# Mutating an antibody against a glyoxalase-family protein

The surface this antibody Fv covers is made of helices, neighbouring strands and loops, with charged side chains lying among hydrophobic ones. It belongs to a glyoxalase/fosfomycin resistance/dioxygenase domain-containing protein from Pseudomonadota. All structures and binding changes here are computed, not measured.

Target: MRLNSYLVFNGNCKEAFTFYAEVFSGTITGSMTFGDMPKDGAGEEGCGNMDMEACKDKIMHICLDTGNDLLMGSDAMPGQYGKPQGLHVAIQVDSTEEAERLYTALSDGGEIIMPIGETFWANRFAMFSDRFGIPWMINYSRAM

Starting design: VH: EVTLKESGPALVKPTQTLTLTCTFSGFSIATNLLPAGWIRQPPGKALEWLANILWNDKKDYNPSLKNRLTISKDTSKNQVVLTMTNMDPVDTATYYCARTRNGAYAVWGQGTMVTVSS VL: DIQMTQSPSSLSASVGDRVTITCLASEDIQFFLAWYQQKPGKAPKLLIYAADILKSGVPSRFSGSGSGTDYTLTISSLQPEDFATYYCQQSKTPPWTFGGGTKVEIK

Structure prediction before any mutation:
Amino acid sequence: MRLNSYLVFNGNCKEAFTFYAEVFSGTITGSMTFGDMPKDGAGEEGCGNMDMEACKDKIMHICLDTGNDLLMGSDAMPGQYGKPQGLHVAIQVDSTEEAERLYTALSDGGEIIMPIGETFWANRFAMFSDRFGIPWMINYSRAM
Amino acid sequence: EVTLKESGPALVKPTQTLTLTCTFSGFSIATNLLPAGWIRQPPGKALEWLANILWNDKKDYNPSLKNRLTISKDTSKNQVVLTMTNMDPVDTATYYCARTRNGAYAVWGQGTMVTVSS
Amino acid sequence: DIQMTQSPSSLSASVGDRVTITCLASEDIQFFLAWYQQKPGKAPKLLIYAADILKSGVPSRFSGSGSGTDYTLTISSLQPEDFATYYCQQSKTPPWTFGGGTKVEIK
Repeated sequence: MRLNSYLVFNGNCKEAFTFYAEVFSGTITGSMTFGDMPKDGAGEEGCGNMDMEACKDKIMHICLDTGNDLLMGSDAMPGQYGKPQGLHVAIQVDSTEEAERLYTALSDGGEIIMPIGETFWANRFAMFSDRFGIPWMINYSRAM
Repeated sequence: EVTLKESGPALVKPTQTLTLTCTFSGFSIATNLLPAGWIRQPPGKALEWLANILWNDKKDYNPSLKNRLTISKDTSKNQVVLTMTNMDPVDTATYYCARTRNGAYAVWGQGTMVTVSS
Repeated sequence: DIQMTQSPSSLSASVGDRVTITCLASEDIQFFLAWYQQKPGKAPKLLIYAADILKSGVPSRFSGSGSGTDYTLTISSLQPEDFATYYCQQSKTPPWTFGGGTKVEIK
């Protein structure tokens, strides 16, 4: 069994995953738009009665392999997006340099909850939402 | 406000080694995760990709030029450096450095013309 | 290596015309495609990334579309300042490769 994060976006999933592929030095292993779906079923789940031309290029599913983990995501239907709350995707890192670089890249244009710094449990820790609304933690743990 | 500037010789002789530097202003290449690269354009011809370097020091080279190219970064000088060996008159071109974002070259230097001639 | 075939190599159009430039990849590049504008004596300028995302500050008359291997840049109403050469570029797989360019000339 393996748990993976599944991220939902307000129409900008493709831009977000293009950015994440760069930031995490990962590979997009698959993508499917609502327009790529078989016509006999998928349109109802993706677009419903909405204009298919407005929805067809939105991401129904995308997968990013970061080397050690998978990130997956999709665009929400128009009007059905909810900003993620009560959850964070935690990034474990092994150096101050990696922690600072990831913080600088991901937090740009986002909302800072806890700026990067030392804590009693971590050499570096941060909490923030990125410019796509995804909440992150960065953690470089202290040795026990 | 992020700017890049290429520097190096305007004229090299055939067989010489070309060294170009790209100086970044407005951000630090030590703390940024975005890759940077070099592109050239012979007079009146299309753009040709040369090399990229990533923040984790991964390097990708144009395979037709692989044995002649070396890309590196000098974080203490905020520079990306390209070295190209065994220059030939066909290598006469404008050389650009660029910063990538989202799989594209979002910020370009103004370019530096390099002429390879006896 | 992924080859990028750009067409046409040149075109002439009048101010106000709709201009379409196509880019064909030799294999699936998903959406890892960018469009650049280059004016004589100047560095290229990014217009569109990820196939259809307009860079900030680029006029809305520019749009991108396509998926898989077939991509299109459209200028909905050509302006005098759009007289330039346009390039596509894939970033799915190194080596990153450019199309041969399309020169747009105003009649």

Numbering is sequential along each chain. H: and L: mark the heavy and light chains, and unprefixed residues are the target's. The parent is the best design so far, replaced only when a variant outranks it.

## H:N56Q + L:Q30F

Problem: H:N56 grazes S25, and L:Q30 grazes I28 and G30. Are these mutations tolerated without loss of affinity?

Solution: No, predicted affinity falls. Neither replacement is placed reliably, so the cause is unclear.

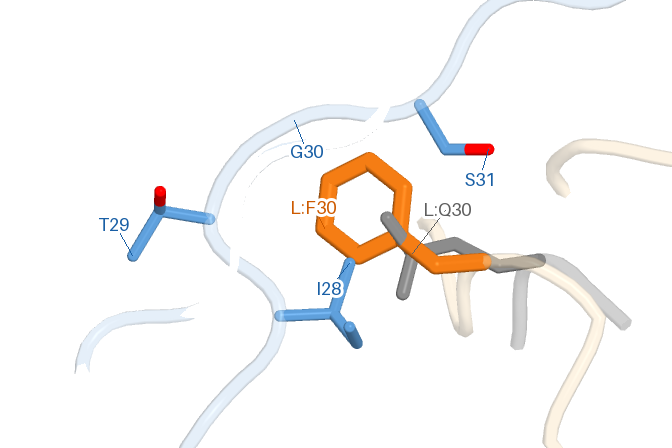
L:Q30F is shown with the old side chain gray, the new one orange, and target residues I28 to S31 blue. Dashes in these pictures mark polar contacts in a single prediction; the text counts only contacts that most of the models share.

## H:L34Y + L:Y49H

Problem: H:L34 has no steady target contact, while framework residue L:Y49 hydrogen-bonds to E15. Can I order this variant without losing binding?

Solution: No, binding is expected to drop. The shorter histidine may miss E15, though either mutation could be responsible.

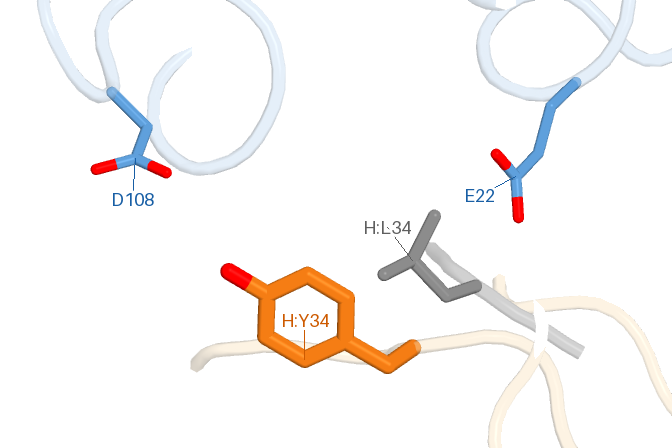
H:L34Y is shown with E22 and D108.

## H:L33N + H:N102Y

Problem: H:L33 rests against R101. In CDR-H3, H:N102 touches T18 and hydrogen-bonds to the F19 backbone and, through its own backbone, to E22. How does binding shift, if at all?

Solution: It shifts downward in the prediction. The new geometry is uncertain, and this pair alone cannot apportion the loss.

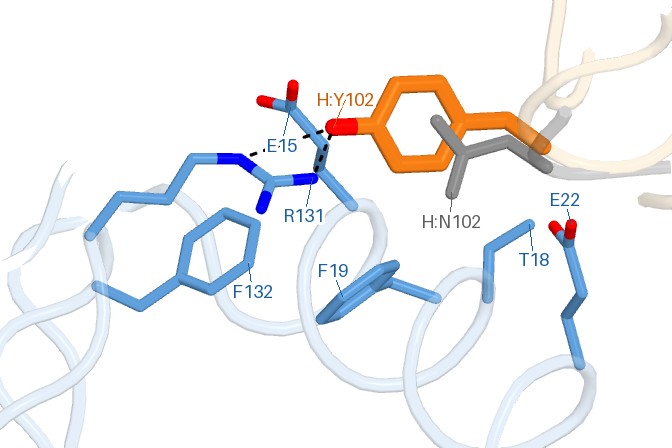
H:N102Y is shown with T18, F19, E22 and F132.

## H:N102K + L:A50K

Problem: H:N102 meets T18, F19 and E22, while L:A50 in CDR-L2 brushes K14 and T18. Are the lysines tolerated?

Solution: No, predicted affinity falls sharply. Added positive charge near K14 and R131 may be repelled, though no dependable structure confirms this.

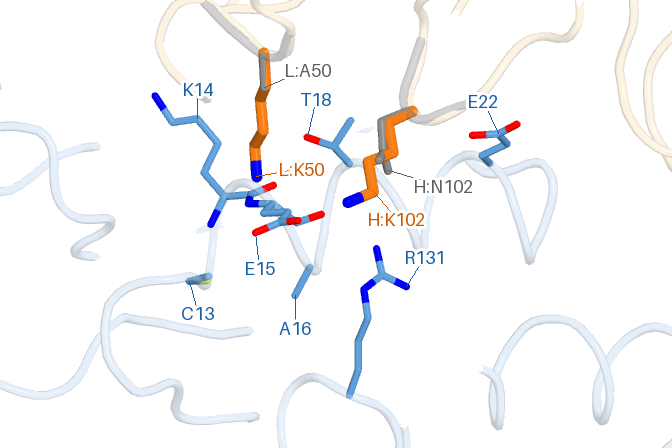
H:N102K + L:A50K is laid onto the parent's pose beside K14, T18, E22 and R131.

## H:L33N + H:R101L

Problem: H:L33 contacts the target's R101. H:R101 forms a salt bridge with D108 but lies near positive R131. Is this variant safe to order?

Solution: No, modelled binding drops. Losing hydrophobic packing, the salt bridge or both could explain it.

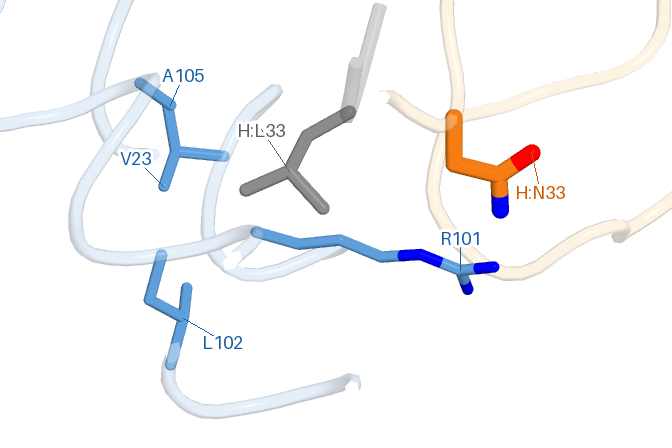
H:L33N is laid onto the parent's pose beside V23, R101 and A105.

## H:N102Y

Problem: H:N102 sits against the helix at T18, F19 and E22. How does binding shift with tyrosine alone?

Solution: Predicted binding shifts downward. The ring has no reliable placement, and may forfeit asparagine's hydrogen bond without compensation in this parent.

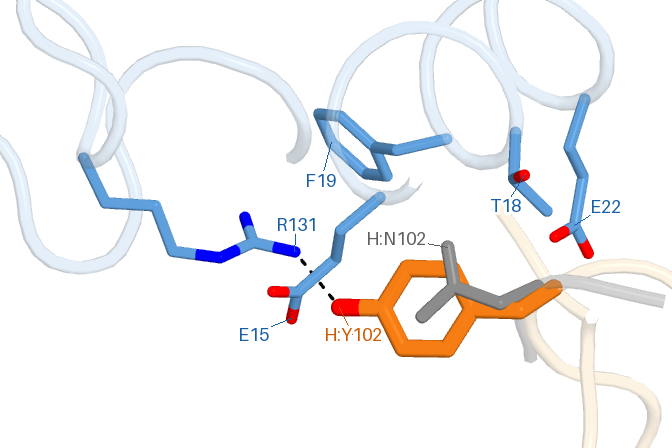
H:N102Y is shown with E15, T18, F19, E22 and R131.

## L:I53N

Problem: L:I53 in CDR-L2 lies against E15. Is asparagine tolerated?

Solution: No, much of the predicted affinity is lost. The new contacts are uncertain, but a polar amide probably covers the hydrocarbon stem of E15 less well than isoleucine.

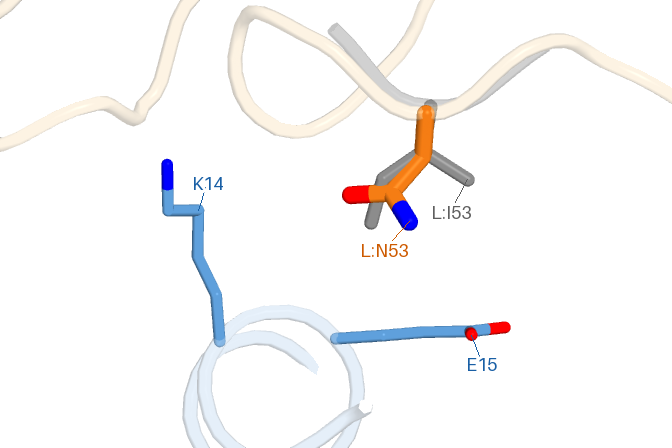
L:I53N is shown with K14 and E15.

## H:R101Y + L:F31I

Problem: H:R101 pairs with D108, and L:F31 in CDR-L1 covers K14 and I62. Can I order these mutations without worry?

Solution: No, binding is expected to drop steeply. A salt bridge and an aromatic ring go together, so their separate costs are unknown.

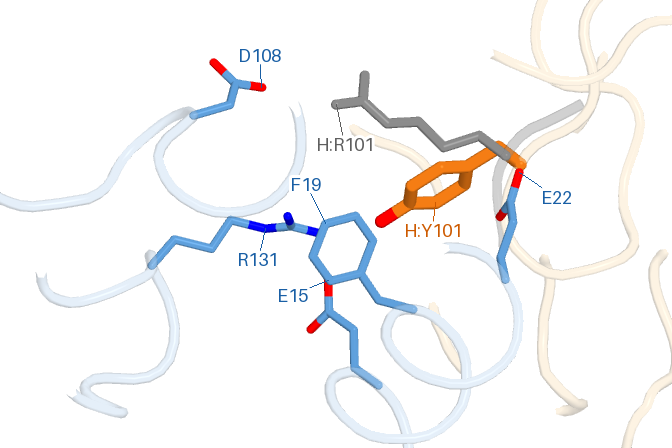
H:R101Y is laid onto the parent's pose beside E22, D108 and R131.

## H:N102Y + H:G103L

Problem: H:N102 contacts T18, F19 and E22, while H:G103 only skims E22. How does binding respond?

Solution: It shifts strongly upward in the prediction, and this variant becomes the parent. H:Y102 nestles against E15, F19 and F132 and hydrogen-bonds to R131. H:L103 covers T18 and E22, and both backbones hydrogen-bond to E22. The gain comes despite H:K73 approaching the like-charged R101.

Tyrosine alone ranks worse, so context matters. Leucine may take over the T18 packing and stiffen the loop, helping seat the ring, but it is never tested alone.

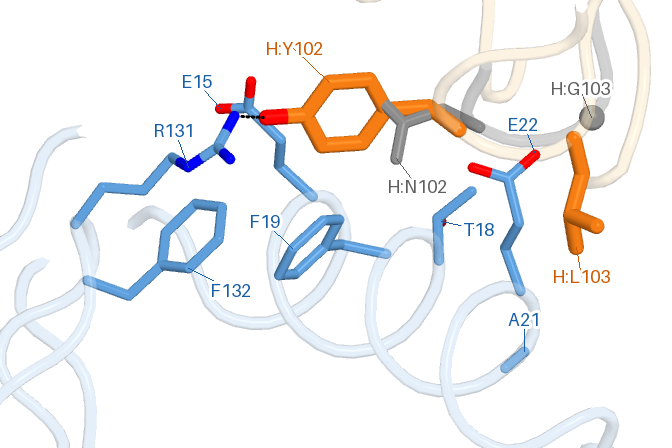
H:N102Y + H:G103L is shown with E15, T18, F19, E22, R131 and F132.

## H:Y102D + L:D52Y

Problem: H:Y102 engages E15, F19, E22, R131 and F132, while L:D52 forms a salt bridge with K14. Is this pair tolerated?

Solution: No, computed affinity falls sharply. Aspartate removes the ring and may repel E15 and E22, while the lost salt bridge could also contribute.

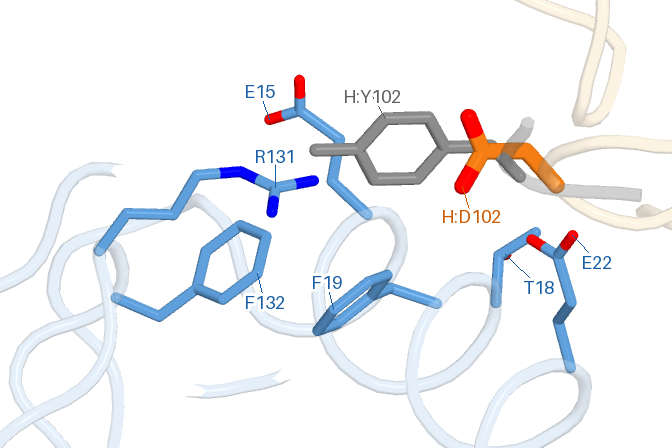
H:Y102D is shown with E15, F19, E22, R131 and F132.

## L:D52Y

Problem: L:D52 pairs with K14 but also sits near negative D57. Can I safely order this mutation alone?

Solution: No, a large drop is predicted. The salt bridge apparently outweighs any repulsion from D57, although tyrosine's bulk may also hurt.

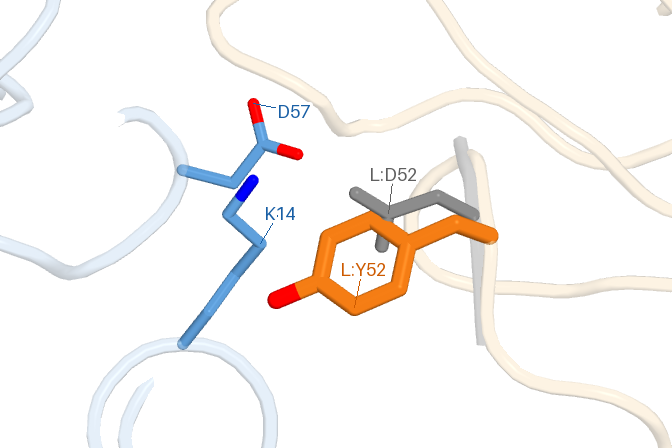
L:D52Y is shown with K14 and D57.

## L:A50W

Problem: In this parent, the L:A50 backbone hydrogen-bonds to K14. How does tryptophan shift binding, if at all?

Solution: Modelled binding shifts far downward. So close to the helix there is probably little room, which would also fit the earlier variant containing L:A50K.

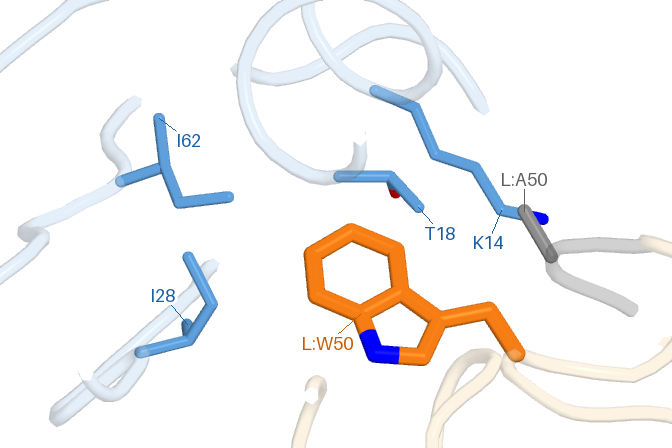
L:A50W is shown with K14, T18, I28 and I62.

## H:N32Y + L:I53Y

Problem: H:N32 in CDR-H1 lightly touches R101 and T104, and L:I53 rests on E15. Are the tyrosines tolerated?

Solution: No, predicted affinity is far lower. H:Y32 lies against R101, T104 and A105, while L:Y53 contacts K14 and E15 and hydrogen-bonds to the E15 backbone. H:K73 no longer neighbours R101, but H:Y102 loses F132. The rings may displace CDR-H3, though the contacts do not fully explain so large a loss.

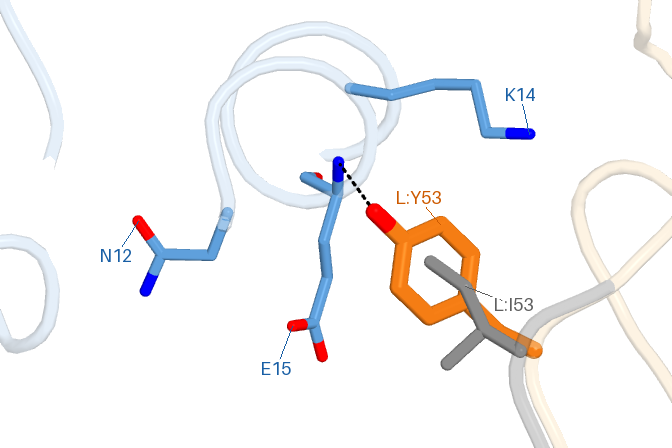
L:I53Y is shown with N12, K14 and E15.

## H:N32H + L:Y49T

Problem: H:N32 grazes R101 and T104, and L:Y49 hydrogen-bonds to E15. Can I order this pair without losing binding?

Solution: No, binding is expected to drop. H:H32 remains marginal, L:T49 makes no steady contact, and H:W55 loses its packing against R101. Both variants replacing L:Y49 rank worse, suggesting its hydrogen bond matters, but neither isolates it.

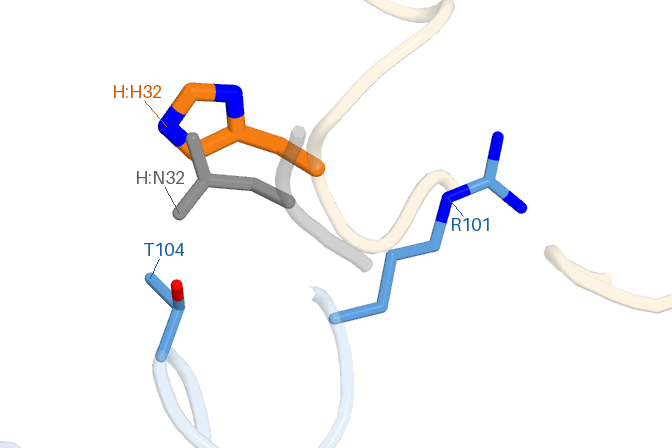
H:N32H is shown with R101 and T104.

## L:F32L

Problem: L:F32 in CDR-L1 leans on strand residue I28. How does binding shift with leucine?

Solution: Predicted binding shifts upward, and the mutation is carried forward. Leucine keeps the I28 contact, and L:F31 now reaches I28 too. The smaller side chain probably lets its neighbour settle closer.

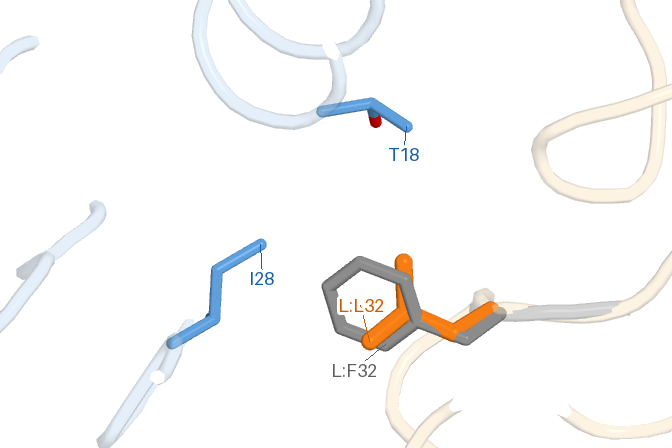
L:F32L is shown with T18 and I28.

## H:W55S + L:K92H

Problem: H:W55 in CDR-H2 hydrogen-bonds to S25 and lies against E98 and R101. L:K92 in CDR-L3 brushes I28. Are these mutations tolerated?

Solution: Yes, predicted affinity even improves, and both are kept. H:S55 touches V23 and hydrogen-bonds to the E22 backbone and, through its own backbone, to S25. H:L54 and H:N56 now pack against S25, the latter adding a backbone hydrogen bond. L:H92 hydrogen-bonds to the I28 backbone. Removing tryptophan may let CDR-H2 approach more closely, but either mutation could supply the gain.

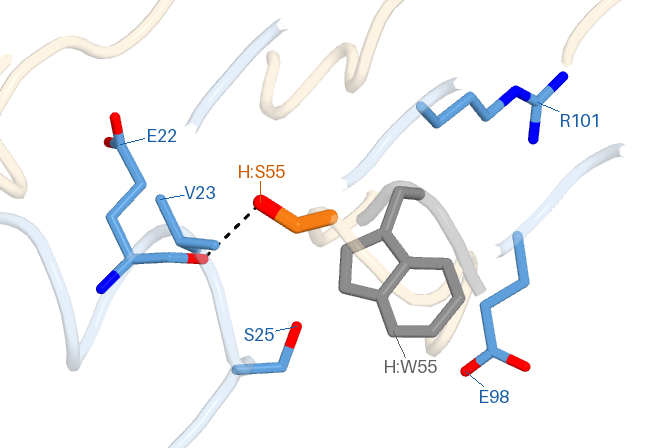
H:W55S is shown with E22, V23, S25, E98 and R101.

## H:W55S + H:N102Y + H:G103L + L:F32L + L:K92H

The best design carries these mutations. It ranks far above the start, and its interface is predicted with confidence.

Final design: VH: EVTLKESGPALVKPTQTLTLTCTFSGFSIATNLLPAGWIRQPPGKALEWLANILSNDKKDYNPSLKNRLTISKDTSKNQVVLTMTNMDPVDTATYYCARTRYLAYAVWGQGTMVTVSS VL: DIQMTQSPSSLSASVGDRVTITCLASEDIQFLLAWYQQKPGKAPKLLIYAADILKSGVPSRFSGSGSGTDYTLTISSLQPEDFATYYCQQSHTPPWTFGGGTKVEIK

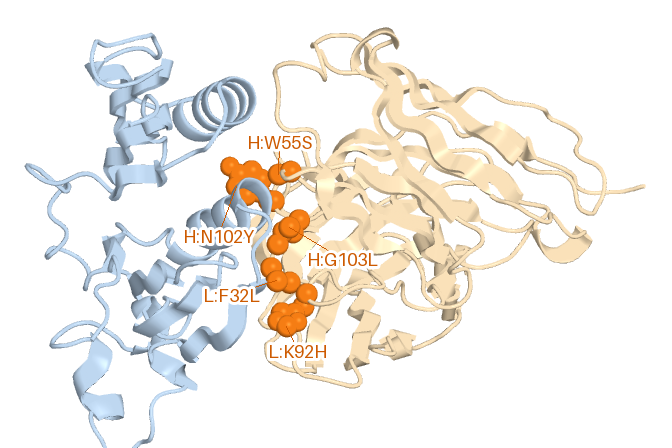
The whole complex shows the target in pale blue, the binder in pale orange, and side chains differing from the start as orange spheres.

## What this target wants

Along the helix from K14 to V23, the predictions favor aromatic H:Y102 together with aliphatic H:L103, their backbones bonded to E22. Near K14 and E15, they favor acidic L:D52, small L:A50, hydrophobic L:I53 and probably the hydroxyl of L:Y49.

At I28, they prefer leucine to phenylalanine at L:32, beside the ring of L:F31. Small, polar H:S55 and hydrogen-bonding L:H92 are favored as a pair, while H:L33 supplies hydrophobic contact with V23, R101 and A105.

The predictions discourage bulk at L:50, asparagine at L:53, giving up the K14 salt bridge, and placing tyrosine at H:102 while H:103 remains glycine.